# Nanobody substitutions at the MraZ interface

This site on MraZ, a transcriptional regulator from Bacteroidota, posed a mixed chemical problem. Its strands offered backbone groups for hydrogen bonding, while aromatic rings, prolines and a methionine lay among charged side chains. A nanobody had to cover the nonpolar surfaces without leaving buried polar groups unpaired. All structures and effects on binding described here were computed, and none was measured in an experiment.

Target sequence: MYQLLGEYPCKIDAKGRLRLPSGLIDQLPSDERDLFVINRGFEGCLNLYPKKVWDEKTVQINKLNEFDLNSRRFKRAFLNGASHLKKDGADRVNLPNGLLEFAGIKGEAVLAAVNDRVEIWSKEQWKSQMEIDPAEFAKLAQATLGNAGKEGSETAPPMT

Starting nanobody: EVQLVESGGGVVQPGGSLRLSCAASGFTLSDVSTYWYRQAAGIERELIASIGGFGRTQYVDSVKGRFTISRDNSENTMYLQMNSLRAEDTGLYYCAAQILEDDDPDGNDEYWGQGTLVTVSS

Folding the sequences together gives this model.
Amino acid sequence: MYQLLGEYPCKIDAKGRLRLPSGLIDQLPSDERDLFVINRGFEGCLNLYPKKVWDEKTVQINKLNEFDLNSRRFKRAFLNGASHLKKDGADRVNLPNGLLEFAGIKGEAVLAAVNDRVEIWSKEQWKSQMEIDPAEFAKLAQATLGNAGKEGSETAPPMT
Amino acid sequence: EVQLVESGGGVVQPGGSLRLSCAASGFTLSDVSTYWYRQAAGIERELIASIGGFGRTQYVDSVKGRFTISRDNSENTMYLQMNSLRAEDTGLYYCAAQILEDDDPDGNDEYWGQGTLVTVSS
């Protein structure tokens, strides 16, 4: 699918507008550069999806077993508060104030590409995330949850 | 003034290795995100590797496991170690940095080097 790369420090103006970096936009197919969807992330960040990626994920989410309580709760969480964004002629998108407040974003943000989407973090929260060694984080998650994080951080290239 | 200067390109046989360097001046590499791009003849420039200000590295699938981006903060220099080179790795390699300027929504926050040529041929 997509292999979006990069970390892009950005500023958000007083009206909640964020200029998307050209280095990020140029990684998208030319017909997928204008429409996005943003929703809440699981770790206090925001998720920014190219519109076509969002639509594909929605198809997958709609295949979840609707008789399973956890599947219904996830679908509701994924869709609630999502906002469609259109990039303007100056490459800016307007971030909804409620999402900015959720993520604690006040004027400086980091756009961190993750595979087919972009996570938007406050500068402060991004710094905190990077202070945790990936190997230590994987051990902590394993000790607490007994799940993901088997992949060590010793490998030079990440999968994302 | 901000400058990025690539070096280390050359001719290498398939399966060989090269180490590219990107020397930075006018800013501190550890404070910003930096990138390697490559451009094959007649093709649009492609972002292939990045290293964030806190050291998080990312790669496109075509170079994962073969290329390693790194940084030496004492020399203010970024590197790209390229191993197991293939003919399709031939091209101009550019380093770039994204530096956050004063709050100007239309400001130029991307800086580029001149490129260094890598040729993989038997």

Residues were numbered sequentially along each chain, without an antibody numbering scheme. In the starting model, the binder's CDR1 met target E7 and Y8, CDR2 reached from target L5 to the helix carrying W126 and M130, and CDR3 ran along target Y8 to K11 and touched S22. Each step was compared with the parent sequence, meaning the best design up to that point.

## Step 1: S33L

S33L, in CDR1, weakened predicted binding. The serine had rested against target E7 and hydrogen-bonded to its backbone, whereas the leucine variant could not be placed reliably on the target. Leucine lacks a hydroxyl and was probably too bulky so close to the strand. S33 was kept.

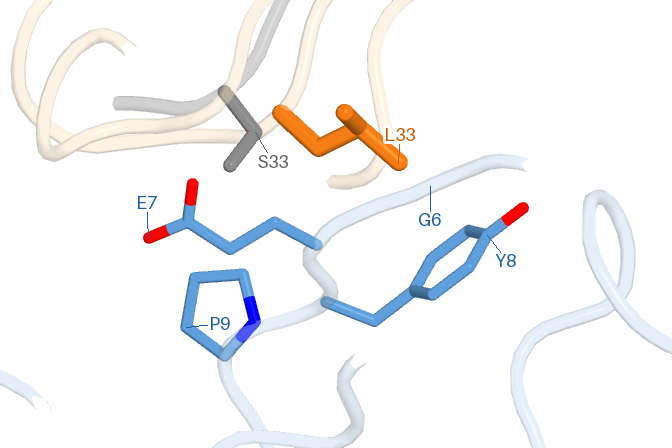
Binder S33L beside target G6, E7, Y8 and P9, with the old side chain in gray, the new one in orange and target residues in blue. Dashes in these pictures mark polar contacts in a single prediction; the text follows the consensus of the predictions, so the two can differ.

## Step 2: L100Q

The CDR3 substitution L100Q left the ranking about the same. Leucine had covered target P9, C10 and K11, while glutamine instead hydrogen-bonded to the backbone of target R19. Binder Q98 gained a bond to target G23, and binder D109 reached R19 and S22. Meanwhile, binder R56 lost its salt bridge to target E7, and binder D61 lost its bonds to Q3. The gains and losses may have balanced, and the parent sequence retained L100.

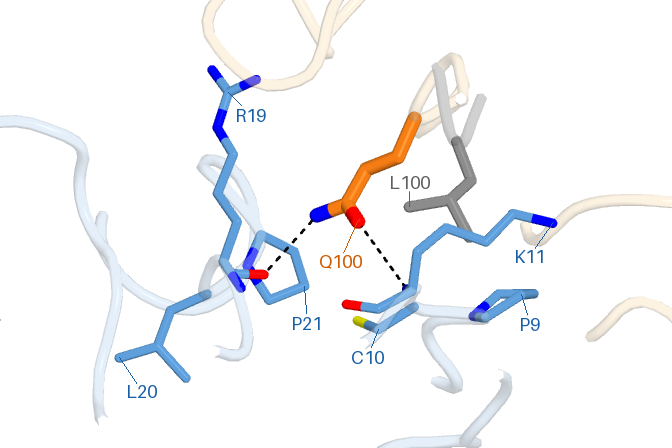
Binder L100Q near target P9 to K11 and R19 to P21, with the old binder laid onto the new pose.

## Step 3: F54D

With F54D in CDR2, the design ranked far lower. The phenylalanine ring had lain against W126, K127 and M130 on a target helix, and the variant gave no dependable model of the complex. A short, charged aspartate was probably a poor cover for this largely nonpolar patch, even with a lysine nearby. The substitution was dropped.

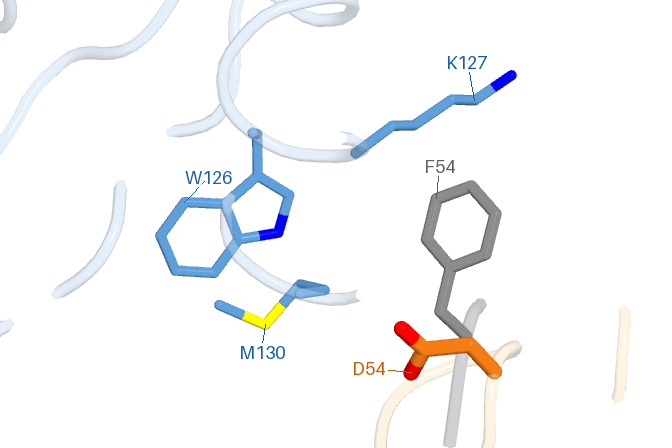
Binder F54D with target W126, K127 and M130.

## Step 4: S50D

Predicted binding was weaker after S50D, also in CDR2. Serine had only grazed target G6, and the variant's placement was uncertain, so the contacts did not explain the result. One possibility was that a carboxylate was costly to bury there. Serine stayed.

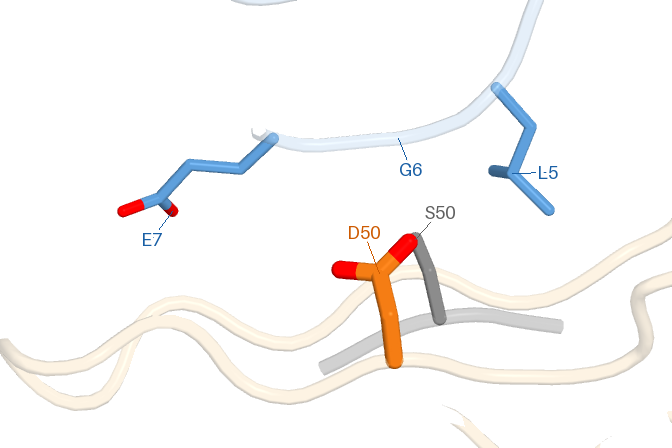
Binder S50D near target L5, G6 and E7.

## Step 5: Q58R+E110S

The pair Q58R+E110S ranked far below the parent sequence. In CDR2, Q58 had touched target L5 and hydrogen-bonded to the backbones of G6 and A113. In CDR3, E110 had bonded to target S22. No trustworthy pose emerged for the variant. A longer arginine or a shorter serine could each have disrupted those bonds, but their effects were not separated. Neither was carried forward.

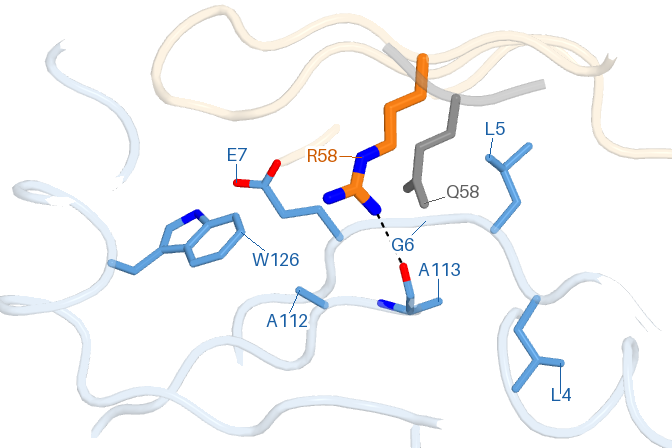
Binder Q58R among target L4 to E7, A112, A113 and W126.

## Step 6: Q98F

Q98F in CDR3 made no appreciable difference to predicted binding. Phenylalanine preserved the glutamine's contact with target Y8 and also reached G23, while binder Y35 picked up target G6. The position apparently had room for a ring but drew little benefit from it, and Q98 remained.

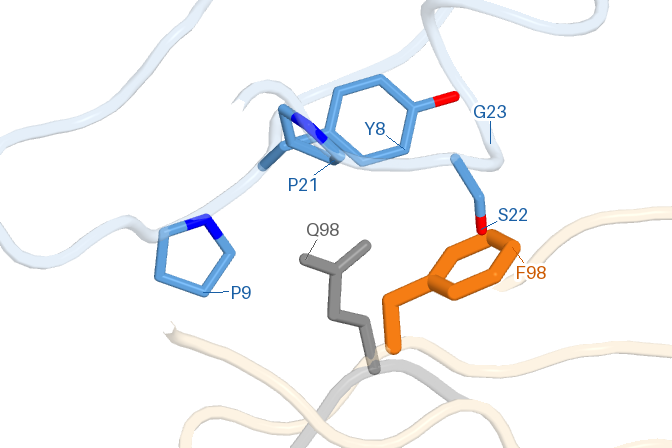
Binder Q98F with target Y8, P9 and P21 to G23.

## Step 7: Y59Q

The ranking was essentially unchanged by Y59Q in CDR2. Both tyrosine and glutamine merely brushed target L5, which suggested that this side chain contributed little to the interface. The parent sequence stood.

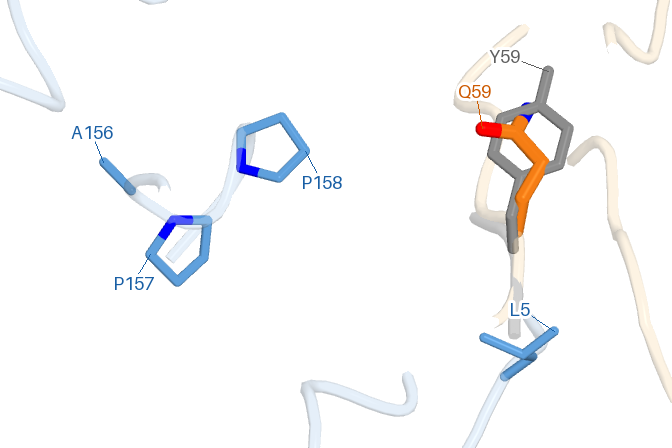
Binder Y59Q with target L5 and A156 to P158.

## Step 8: S33N

S33N made predicted binding far weaker. The parent's CDR1 serine had bonded to the backbone of target E7, but no bound arrangement could be assigned with confidence to the variant. Asparagine can form hydrogen bonds, so polarity alone seemed insufficient. Together with S33L, this pointed to a tight space suited to a small side chain, and S33 was again kept.

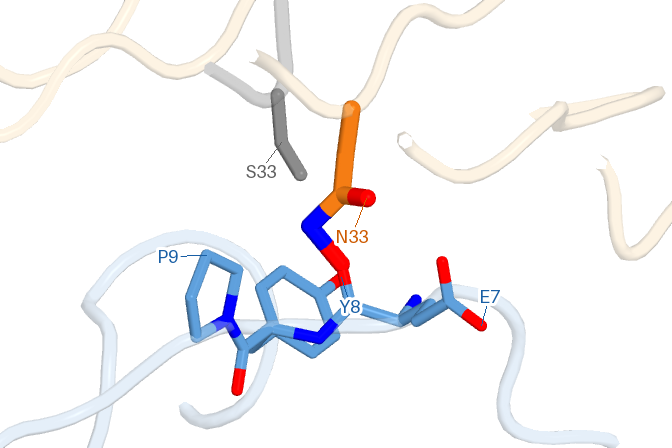
Binder S33N beside target E7, Y8 and P9.

## Step 9: N108Y

With N108Y in CDR3, the design ranked far higher. Asparagine had made no lasting contact with the target. Tyrosine lay against target R19, L20 and P21 and hydrogen-bonded to the backbones of L20 and S22, while its own backbone bonded to R19. Binder D106 also came against target R92.

The ring probably supplied a broad surface where the short amide had offered little. This appeared to outweigh the losses at target E7, which no longer packed against binder S33 or R56 or formed a salt bridge with the latter. The variant became the parent sequence.

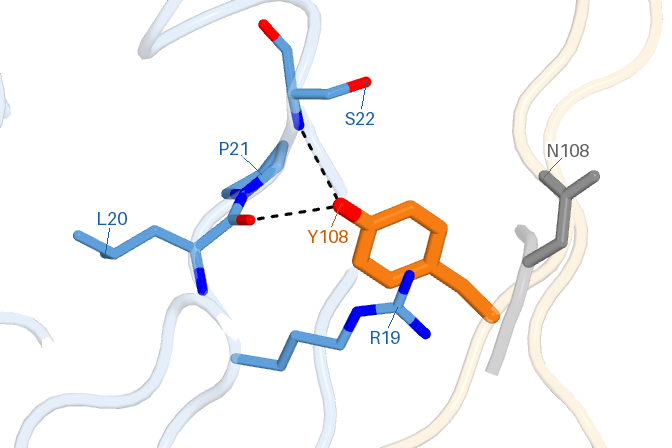
Binder N108Y with target R19, L20, P21 and S22, the old binder superimposed on the new pose.

## Step 10: V32G

V32G, in CDR1, strengthened predicted binding. Valine had had no stable target contact, and glycine only skimmed target P9. The larger changes lay elsewhere: binder Q98 gained packing against target Y8 and P9, binder R56 bonded to the backbone of target A113, and binder V60 left target L5. Removing the branched side chain may have let neighbouring loops settle differently. G32 was carried forward with Y108.

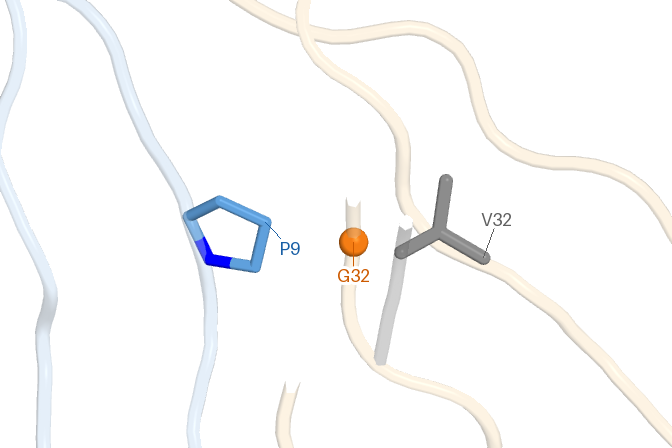
Binder V32G near target P9.

## Step 11: Y35H

Predicted binding became far weaker with Y35H in CDR1. Histidine still met target Y8 but lacked the tyrosine's hydrogen bond to the E7 backbone, probably because it could not reach as far. Binder Q58 also lost its packing against target G6, and binder Q98 lost its hold on P9. New contacts from binder L47 to target Q27 and from binder V60 to target L5 evidently did not compensate. Y35 was retained.

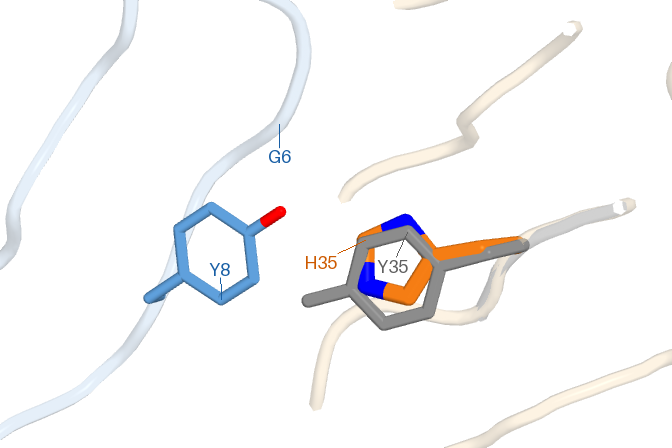
Binder Y35H with target G6 and Y8, the old binder overlaid on the new pose.

## Step 12: D106E+Y108W

Together, the CDR3 substitutions D106E+Y108W ranked higher. In the parent sequence, Y108 had contacted target R19 and P21 and bonded to the L20 backbone. Tryptophan spread over target C10, R19, L20 and P21 and formed backbone hydrogen bonds with R19.

At binder position 106, aspartate had formed salt bridges with target R19 and R92. Glutamate kept only the R92 bridge, packed against that residue and approached the like charge of target D13. Hydrogen bonds from binder R56 to target A113 and from binder E110 to target S22 disappeared. This step alone could not apportion the gain, and both substitutions entered the parent sequence.

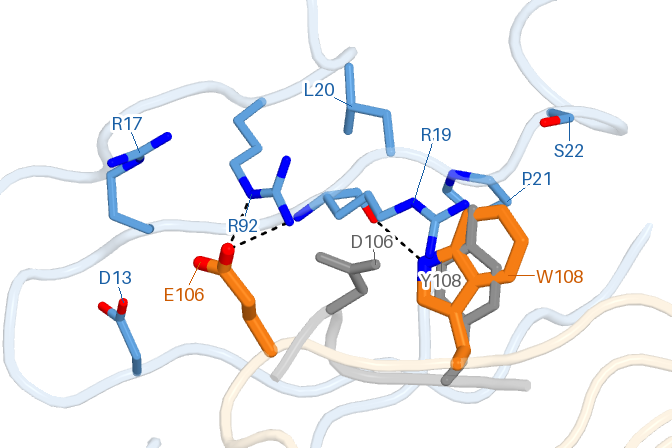
Binder D106E+Y108W with target D13, R17, R19 to S22 and R92.

## Step 13: W108Y

The reversion W108Y weakened predicted binding. Tyrosine bonded to the backbones of target L20 and S22, and binder E110 regained its bond to S22. However, the ring no longer packed against target C10 or L20, and binder E106 lost its packing against R92. Because E106 was held constant, the comparison isolated a benefit from tryptophan, plausibly its wider nonpolar surface. W108 stayed.

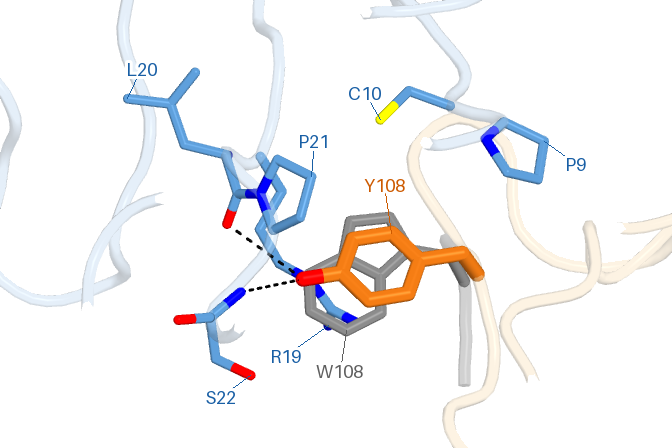
Binder W108Y beside target P9, C10 and R19 to S22.

## Step 14: E106D

E106D ranked about level with the parent sequence. Aspartate preserved the salt bridge to target R92, gave up the packing against it and avoided the close approach to target D13. Either acid seemed adequate, which supported tryptophan as the source of the gain in step 12. The parent sequence kept E106.

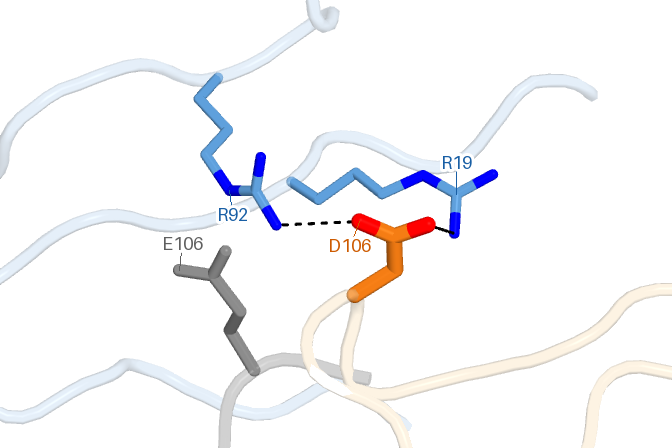
Binder E106D with target R19 and R92, the old binder laid onto the new pose.

## Step 15: W108Q

After W108Q, the design ranked far lower. Glutamine maintained the backbone hydrogen bonds with target R19 but lost the tryptophan's packing against C10, R19, L20 and P21. Binder Q58, L100 and E106 also lost packing against target G6, E108 and R92, respectively, although binder R56, V60 and E110 regained contacts. The series at this position suggested that aromatic coverage mattered more than hydrogen bonding alone. The substitution was not kept.

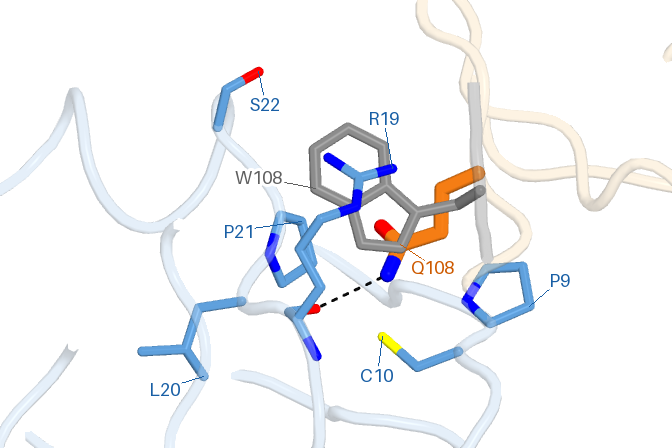
Binder W108Q beside target P9, C10 and R19 to S22.

## The final design and what the predictions favored

The best design carried V32G+D106E+N108W. It ranked far higher than the start, and its interface was predicted with confidence.

Final nanobody: EVQLVESGGGVVQPGGSLRLSCAASGFTLSDGSTYWYRQAAGIERELIASIGGFGRTQYVDSVKGRFTISRDNSENTMYLQMNSLRAEDTGLYYCAAQILEDDDPEGWDEYWGQGTLVTVSS

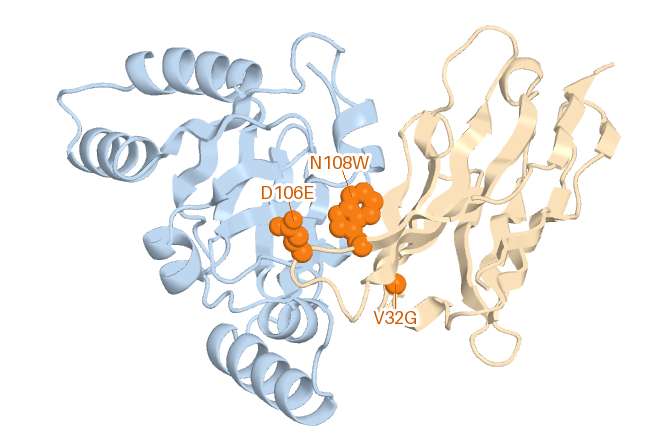
The final complex, with MraZ in pale blue, the nanobody in pale orange and the side chains that differ from the start as orange spheres.

The predictions favored aromatic side chains on two target patches. Binder F54 covered the helix at W126, K127 and M130. Binder position 108 covered C10 and R19 to P21, where tryptophan ranked above tyrosine and the amides did far worse. Along the target backbone from G6 to K11, the models favored closely fitted hydrogen bonds, notably from a small serine at binder 33 and a tyrosine at 35. Binder Q58 and the CDR3 backbone added to this network, and glycine at binder 32 seemed to help indirectly.

Other binder positions were more permissive. Either acid at 106 paired with target R92, and the substitutions tried at 59, 98 and 100 changed little. The changes to avoid, according to the predictions, were a larger residue at 33, histidine at 35, aspartate at 50 or 54, the combination Q58R+E110S, and loss of the aromatic ring at 108.